Sequence changes in a minibinder against a bacterial VOC domain-containing protein

The target is a bacterial VOC domain-containing protein, modelled with the sequence: MIIDHIGIIVRDIEKALSLFTEAFGVKQAQIKELPDVGLRIGYLEAENVDIELIEYLSEGESFGRSVMGSIAGLNHISFLEEDFEGTLDRCRSIGAKVKLGFPREGGKGLIAFLEEETTSGILMELLKK

The starting binder has the sequence: MKPSELEIIKSYLEKAAEEHGFSFILTPKPENGVEVDVEIDKTNIYRENLKGILEFVVKEHAKKQGIDAKLVKVYVN

Predicted starting complex, target first:
């Protein structure tokens, strides 16, 4: 099992990036804008797992907000899966459900979010690079 | 909208409807638009957000397939 990143919803992505840079000396991340899904993403490289900072572009509805919700803080765990479809099939066989609109291309590759109500309240993402 | 393009959108919606527990009627509209009229049970977890989700994912699927769907409008009953 490989954890690719932890997603975190923040209110001000530049301020959050500065915090990590100043407190922990991490390299400055590139910010990607994904206006179609209503958010910006910044990645922080750690020694073991990346941090994915997420800022919504507006207070209104968006696909990103419909998937991840509006609450700031720790949001989801992304698992890097070489056999993406096989892992999805195993998830389905144990009762986990894929969210409507997935699989789809995301910022780091092919992604699928699972319905947290079917995964013990944990928002899980599968990723294929 | 060309019939082949409408069929691509319909096929996508048929899979989504089966997987997530809704039914739909797809109606082509002027200027390369489509209207989706959805029936979904009141207890289904998607009911609250389905309009916004479907408007986004149908438009994204059409774009991926090279279809210029200028307006995608969803009504949930």
């Amino acid at each position: 099992m490989i954890i690719d990143h932890i997603g975190i919803i923040v209110r001000d992505i530049e301020k959050a990036l500065s915090l990590f840079t100043e407190a922990f000396g991490v390299k400055q991340a590139q910010i990607k804008e994904l206006p179609d899904v209503g958010l910006r993403i910044g990645y922080l490289e750690a020694e073991n797992v990346d941090i994915e900072l997420i800022e919504y572009l507006s207070e209104g509805e968006s696909f990103g907000r419909s998937v991840m919700g509006s609450i700031a803080g720790l949001n989801h765990i992304s698992f890097l899966e070489e056999d993406f479809e096989g892992t999805l099939d195993r998830c389905r066989s144990i009762g986990a459900k894929v969210k409507l609109g997935f699989p789809r291309e995301g910022g780091k590759g092919l992604i699928a979010f699972l319905e947290e109500e079917t995964t013990s309240g944990i928002l899980m993402e599968l990723l294929k690079k | 909208m060309k019939p082949s393009e409408l069929e691509i959108i319909k096929s996508y919606l048929e899979k989504a409807a089966e997987e997530h527990g809704f039914s739909f009627i797809l109606t082509p509209k002027p200027e390369n638009g489509v209207e989706v009229d959805v029936e979904i049970d009141k207890t289904n977890i998607y009911r609250e957000n389905l309009k916004g989700i479907l408007e986004f994912v149908v438009k994204e699927h059409a774009k991926k397939q090279g279809i210029d769907a200028k307006l995608v409008k969803v009504y949930v009953n």

All structures are computer models, and every effect on binding is predicted from them rather than measured.

The first mutant carries E60Y, in the second helix of the binder, where E60 forms a salt bridge with target R104. This mutant is predicted to bind better than the starting design. Y60 lies against R104 and hydrogen-bonds to the backbone of target E105, while binder Y12 gains hydrogen bonds to the target backbone at G101 and F102, and binder V57 loses contact with target F63. A ring that covers the arginine and also reaches the strand backbone probably outweighs the lost charge pair. E60Y becomes the template, the best design so far, on which further changes are made.

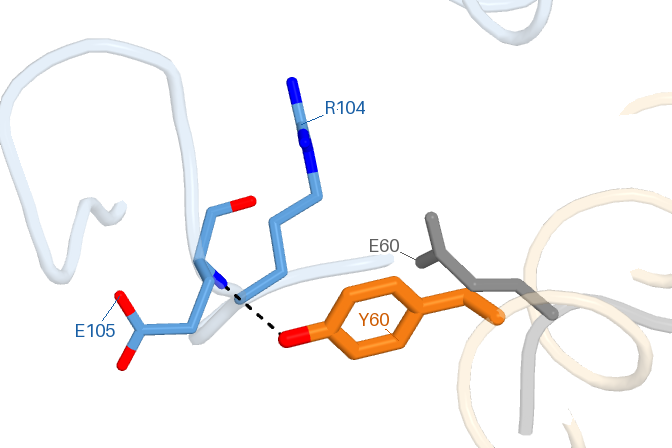
E60Y beside target R104 and E105, with the old side chain in gray, the new one in orange and target residues in blue. Each close-up shows one of several predicted models, with close polar atoms joined by dashes; the text follows the consensus of the predictions, so the two can differ.

Y46V/F56A shrinks two aromatic residues. Binder Y46, in a loop, contacts target L100 and E115, hydrogen-bonding to E115 and the L100 backbone, and binder F56 rests on target D36, V37, F63 and R104. In this mutant, predicted recognition of the target is far poorer than in the template. V46 only grazes E115, and A56 retains just F63. Lost packing and hydrogen bonds are the likely cause, although the share of each change is unknown.

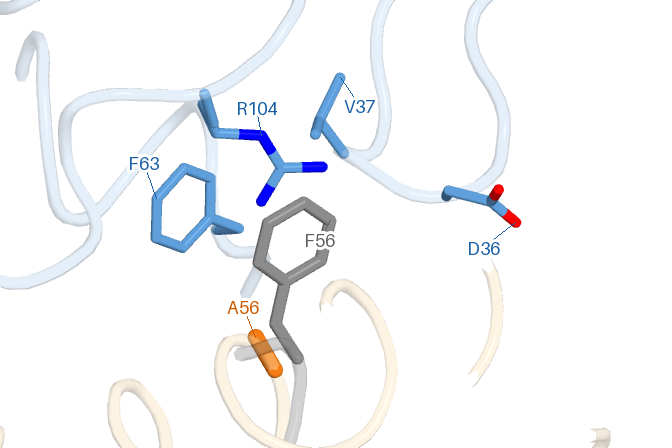
F56A with target D36, V37, F63 and R104.

Y46K/I53V replaces the same tyrosine and shortens I53, a second-helix residue lying against target S66 and L100. In the presence of these changes, predicted binding appears greatly diminished. The model cannot place the binder reliably, so the new contacts are unknown. Both changes may weaken the packing around target L100.

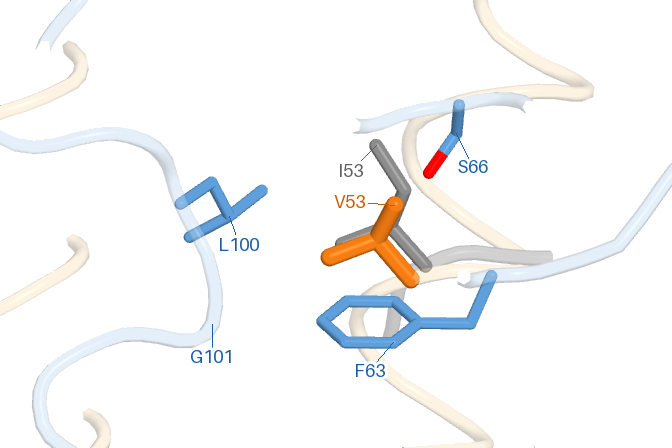
I53V with target F63, S66, L100 and G101.

I53E/F56L puts a charge at the position facing target S66 and L100 and removes the ring that covers target V37 and F63. It would seem that the pair leaves predicted affinity much lower. No dependable binding mode emerges. Burying a carboxylate against leucine is usually costly, but the loss of the ring may also contribute.

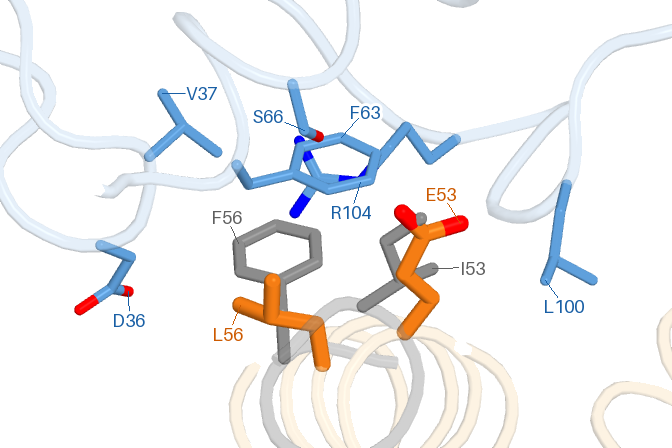
F56L and I53E with target D36, V37, F63, S66, L100 and R104.

H20R/I53M combines another change at binder I53 with one in the first helix, where H20 contacts target K99 and L100 and hydrogen-bonds to the backbone of target V98. The mutant is predicted to bind far worse than the template. Its position on the target is uncertain. Longer, more flexible side chains may fit poorly around L100, and arginine would bring positive charge near K99.

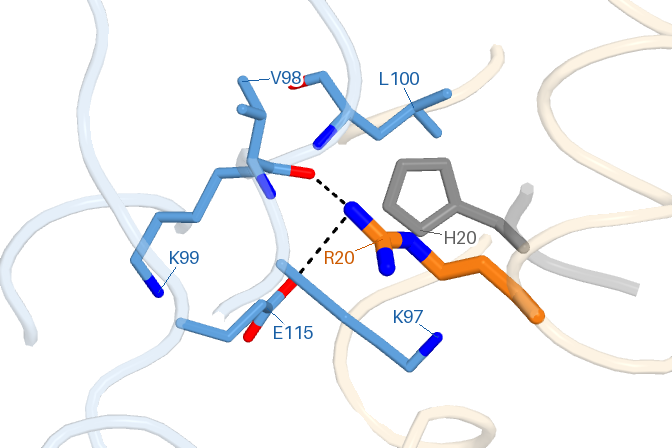
H20R with target K97, V98, K99, L100 and E115.

Y12W/F56Y exchanges one aromatic residue for another at each site. Y12, in the binder's first helix, hydrogen-bonds to the target backbone at G101 and F102, and binder F56 covers the patch around target F63. Predicted recognition is poorer in this mutant than in the template. W12 still touches G101 but makes no hydrogen bonds, whereas Y56 keeps the partners of phenylalanine. Either the lost bonds or the added hydroxyl at position 56 could be responsible.

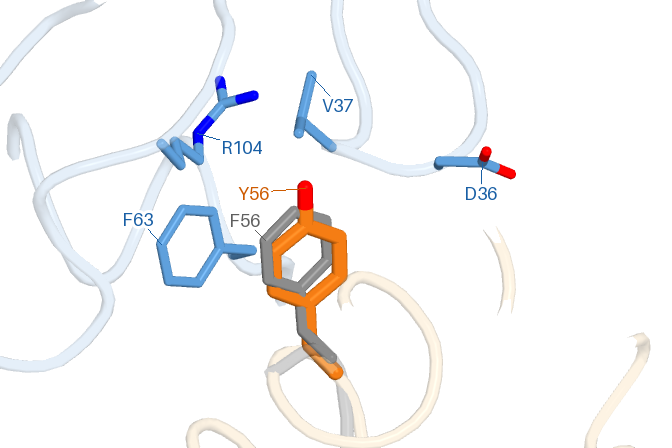
F56Y with target D36, V37, F63 and R104.

A16L/Y60K alters A16, a first-helix residue that just reaches target L100, and binder Y60, which engages target R104 and E105. With these changes, modelled binding appears diminished. L16 finds no stable partner, and K60 sits near the like charge of R104. The binder shifts, losing its Y12 contacts and bringing its E48 near target E117, although its K51 gains a salt bridge with target E61. Charge repulsion plausibly contributes, as may the bulk of leucine.

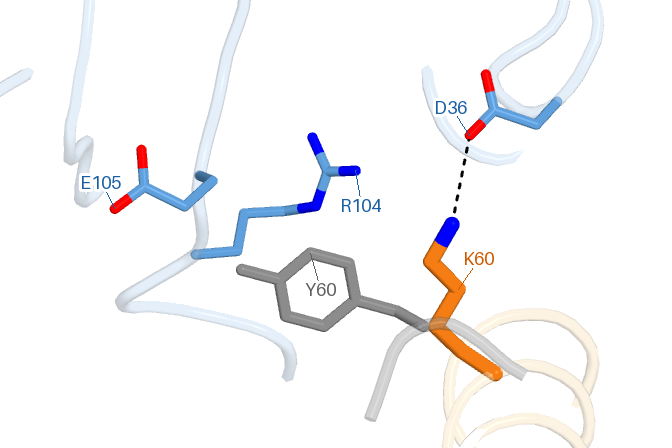
Y60K with target D36, R104 and E105.

F56H places a smaller, polar ring where phenylalanine meets target D36, V37, F63 and R104. The change would seem to leave predicted affinity about where it was. H56 stays against F63, gives up V37, and hydrogen-bonds to R104 and the D36 backbone. The polar contacts apparently offset the lost nonpolar surface. The template remains E60Y.

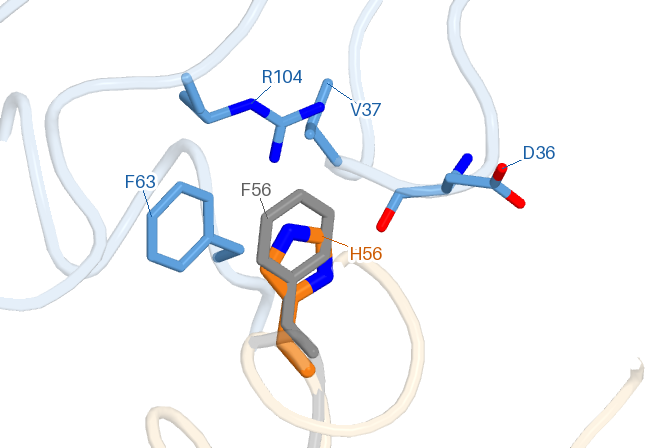
F56H with target D36, V37, F63 and R104.

R47Y/F56H repeats that change beside target F63 and adds one at R47, a binder loop residue with no lasting target contact. This mutant is predicted to bind better than the template. H56 makes the same contacts as in the preceding mutant, and Y47 does not engage the target. Since F56H alone is neutral, the comparison points to R47Y, at least alongside H56, although the contacts do not explain the gain. Both changes enter the template.

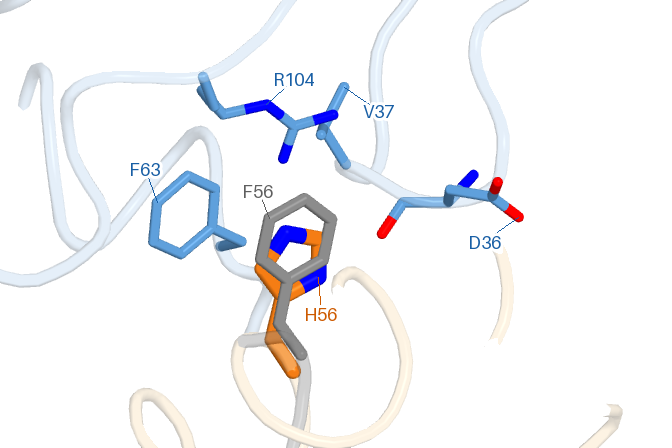
F56H, from the R47Y/F56H mutant, with target D36, V37, F63 and R104.

I25T/I40V changes residues in the binder's first and second strands, neither in steady contact with the target. In this mutant, predicted recognition is about equal to that of the template. T25 and V40 also stay out of the interface, which probably explains the tolerance. Neither is retained.

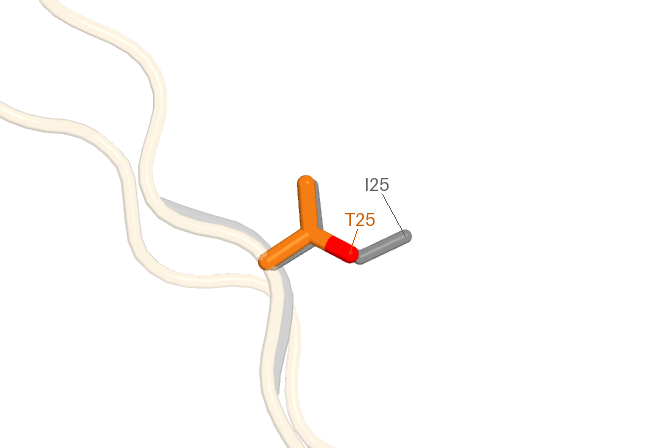
I25T, with no target residue near enough to be drawn.

L50H/V57Y introduces rings into the binder's second helix, where L50 lightly touches target L100 and V57 brushes target G101. In their presence, computed binding appears sharply diminished. The complex has no well-defined arrangement. Tyrosine may be too large for the space beside G101, and histidine may be too polar for the surroundings of L100, but the two effects cannot be separated.

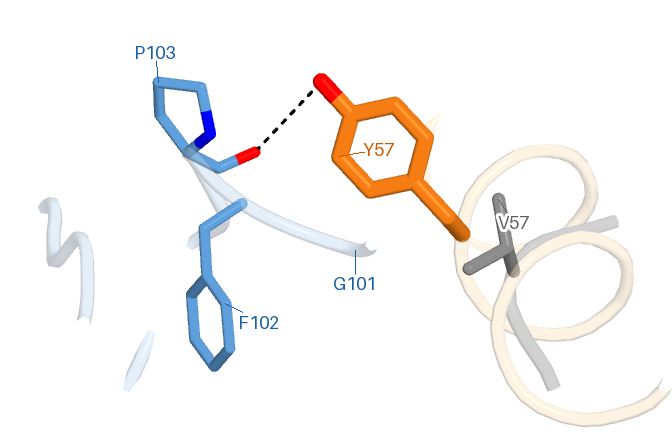
V57Y with target G101, F102 and P103.

I25T is next made alone, at the first-strand position outside the interface. It would seem to leave expected affinity essentially unchanged. Threonine preserves the β-branching that suits a strand and, like isoleucine, makes no persistent target contact. The template stays as it is.

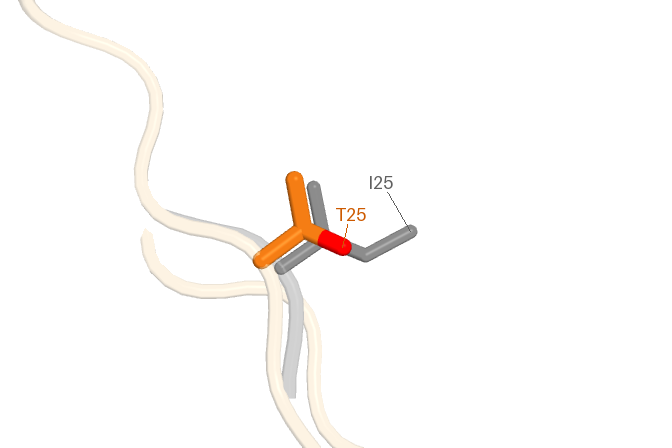
The single change I25T, with no target residue close enough to show.

E19Q/H20Y changes neighbors in the binder's first helix. In the current template, E19 forms a salt bridge with target R92, and H20 contacts target K99 and L100 while hydrogen-bonding to target E115 and the V98 backbone. The mutant is predicted to bind far worse. It cannot be positioned with confidence. Glutamine cannot supply the charge pair and tyrosine may not fit the histidine site, so either could account for the loss.

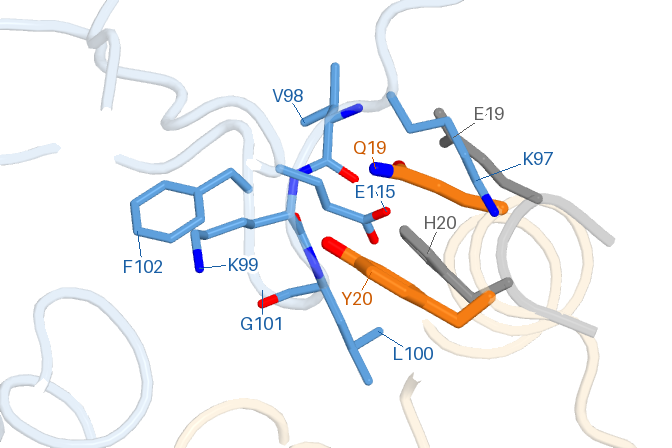
H20Y and E19Q, laid onto the template's pose, with target K97 through F102 and E115.

I25T/A69L joins the strand change to one in a binder loop, and neither original residue has a steady target partner. In this mutant, predicted recognition is improved over the template. T25 and L69 remain outside the interface, but binder I45 now reaches target E117 and binder V57 settles against target F63 and G101. Binder Y12 loses its contacts, suggesting that they are dispensable here. Because I25T alone is neutral, A69L or the combination is the likely source, perhaps through a small adjustment of the binder's own packing. Both changes are carried forward.

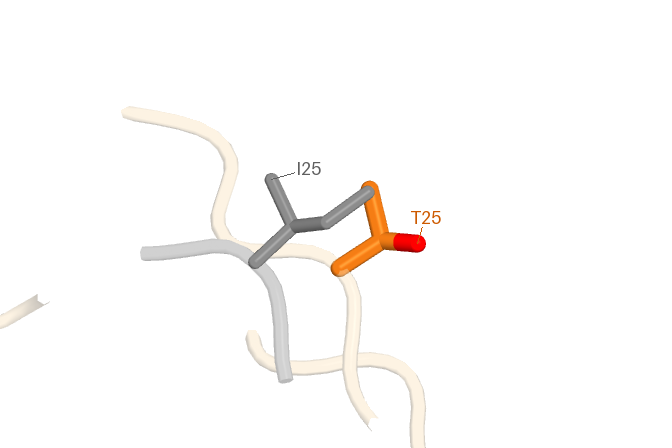
I25T, from the I25T/A69L mutant, with no target residue near enough to be drawn.

I45V/L50F shortens the binder loop residue that rests on target E115 and E117 and enlarges the helix residue at the edge of target L100. In the presence of this pair, predicted binding appears largely unaffected. V45 keeps only a glancing contact with E117, and F50 meets L100 while binder L54 loses it. Gains and losses may cancel, and the template is unchanged.

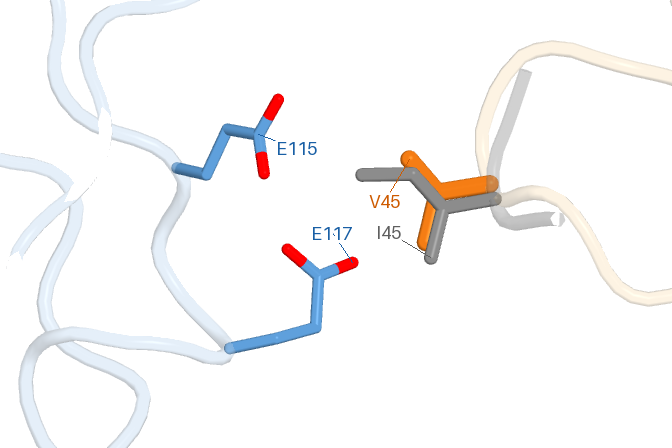
I45V with target E115 and E117.

H56F restores the starting residue where histidine contacts target D36 and F63 and hydrogen-bonds to target R104 and the D36 backbone. It would seem that the reversion leaves predicted affinity much lower. F56 lies on target D36, V37 and F63 without hydrogen bonds, and binder I45 loses target E117. The two rings perform alike in the earlier E60Y template, so the value of histidine seems to depend on the rest of the binder. Phenylalanine reaches R104 in that template but not here, which may be part of the difference.

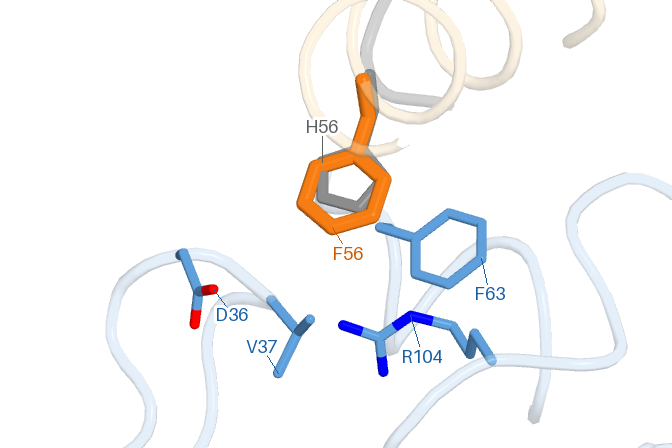
H56F with target D36, V37, F63 and R104.

Y60K/K64N changes two second-helix residues: Y60, which lies along target R104 and bonds to the target backbone at E105, and K64, which skims E105. Predicted recognition in this mutant is far poorer than in the template. K60 forms a salt bridge with target D36 but sits close to R104, N64 has no stable contact, and binder H61 loses its hydrogen bond to the backbone of target G101. Both K60 mutants fare poorly, consistent with repulsion by R104, though neither isolates the change.

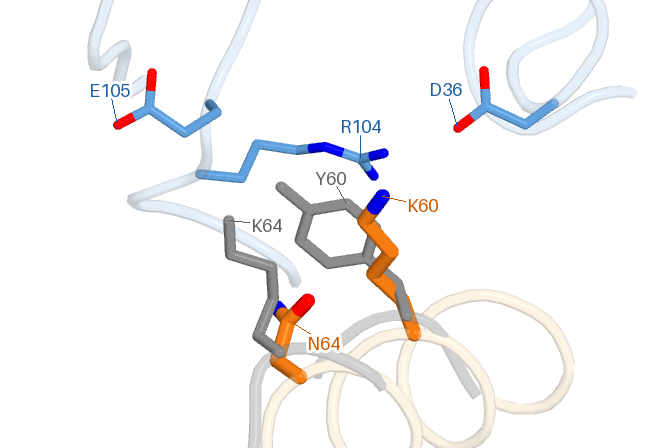
Y60K and K64N with target D36, R104 and E105.

H56F/Y60E returns both binder rings that engage target R104 to their starting identities. The mutant is predicted to bind worse than the template. E60 regains its salt bridge with R104 and F56 covers target D36, V37 and F63, while binder I45 and H61 lose target E117 and G101, respectively. The drop is smaller than for H56F alone, suggesting that glutamate remains a workable partner for R104 and that the advantage of tyrosine depends on context.

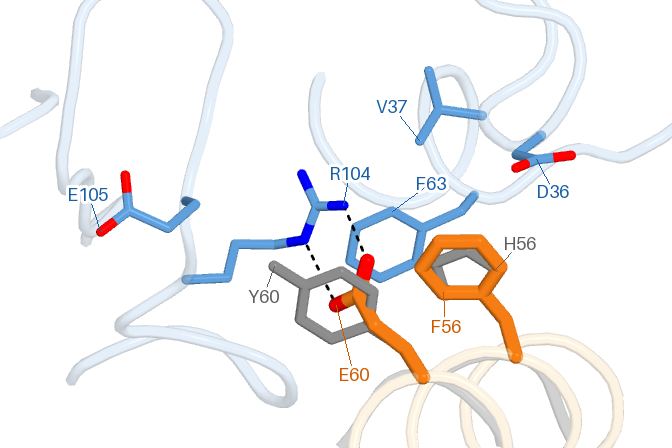
H56F and Y60E with target D36, V37, F63, R104 and E105.

I53S/V57L alters successive turns of the binder's second helix, where I53 contacts target S66 and L100 and V57 contacts target F63 and G101. With these changes, predicted binding appears greatly diminished. The model gives no trustworthy placement. Serine probably offers too little nonpolar surface to L100, and leucine may crowd G101. Neither change is kept.

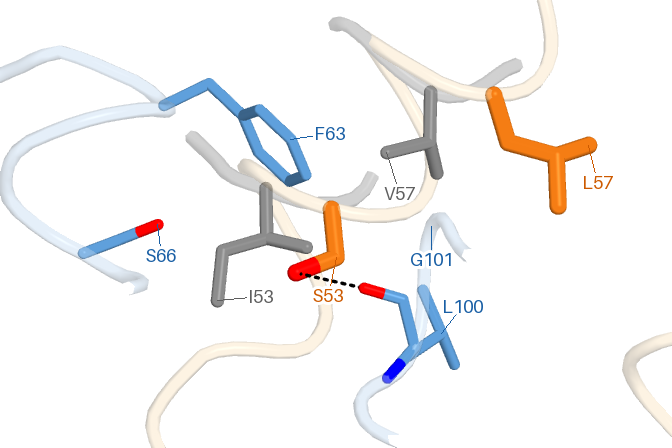
I53S and V57L with target F63, S66, L100 and G101.

The best design overall is I25T/R47Y/F56H/E60Y/A69L, which has a confidently modelled interface and is predicted to bind far better than the starting binder. Its sequence is: MKPSELEIIKSYLEKAAEEHGFSFTLTPKPENGVEVDVEIDKTNIYYENLKGILEHVVKYHAKKQGIDLKLVKVYVN

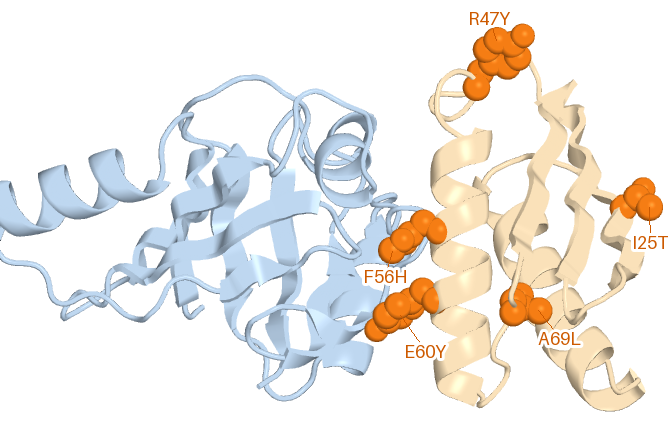
The final complex, with the target in pale blue, the binder in pale orange and side chains that differ from the start as orange spheres.

The predictions favor a binder that surrounds target L100 with closely fitting side chains and hydrogen-bonds to the polar groups nearby. Binder H20 and Y46 do both, touching L100 and bonding to target E115, with Y46 also bonding to the L100 backbone. Binder I53, L54 and V57 supply aliphatic packing across target L100, S66, F63 and G101. Every mutant altering binder position 20, 46, 53 or 57 is predicted to bind far worse, so these are best preserved, although each is changed only in combination.

Around target R104, the predictions favor rings that can also hydrogen-bond: histidine at binder position 56, reaching R104 and the target D36 backbone, and tyrosine at 60, reaching the target E105 backbone. They argue against lysine at 60, a return to phenylalanine at 56 in the final background, polar residues at 53 and added bulk at 57. Binder positions 25, 40, 45 and 50 tolerate the moderate changes tried, while the gains accompanying Y47 and L69 suggest that residues outside the interface can also improve predicted binding.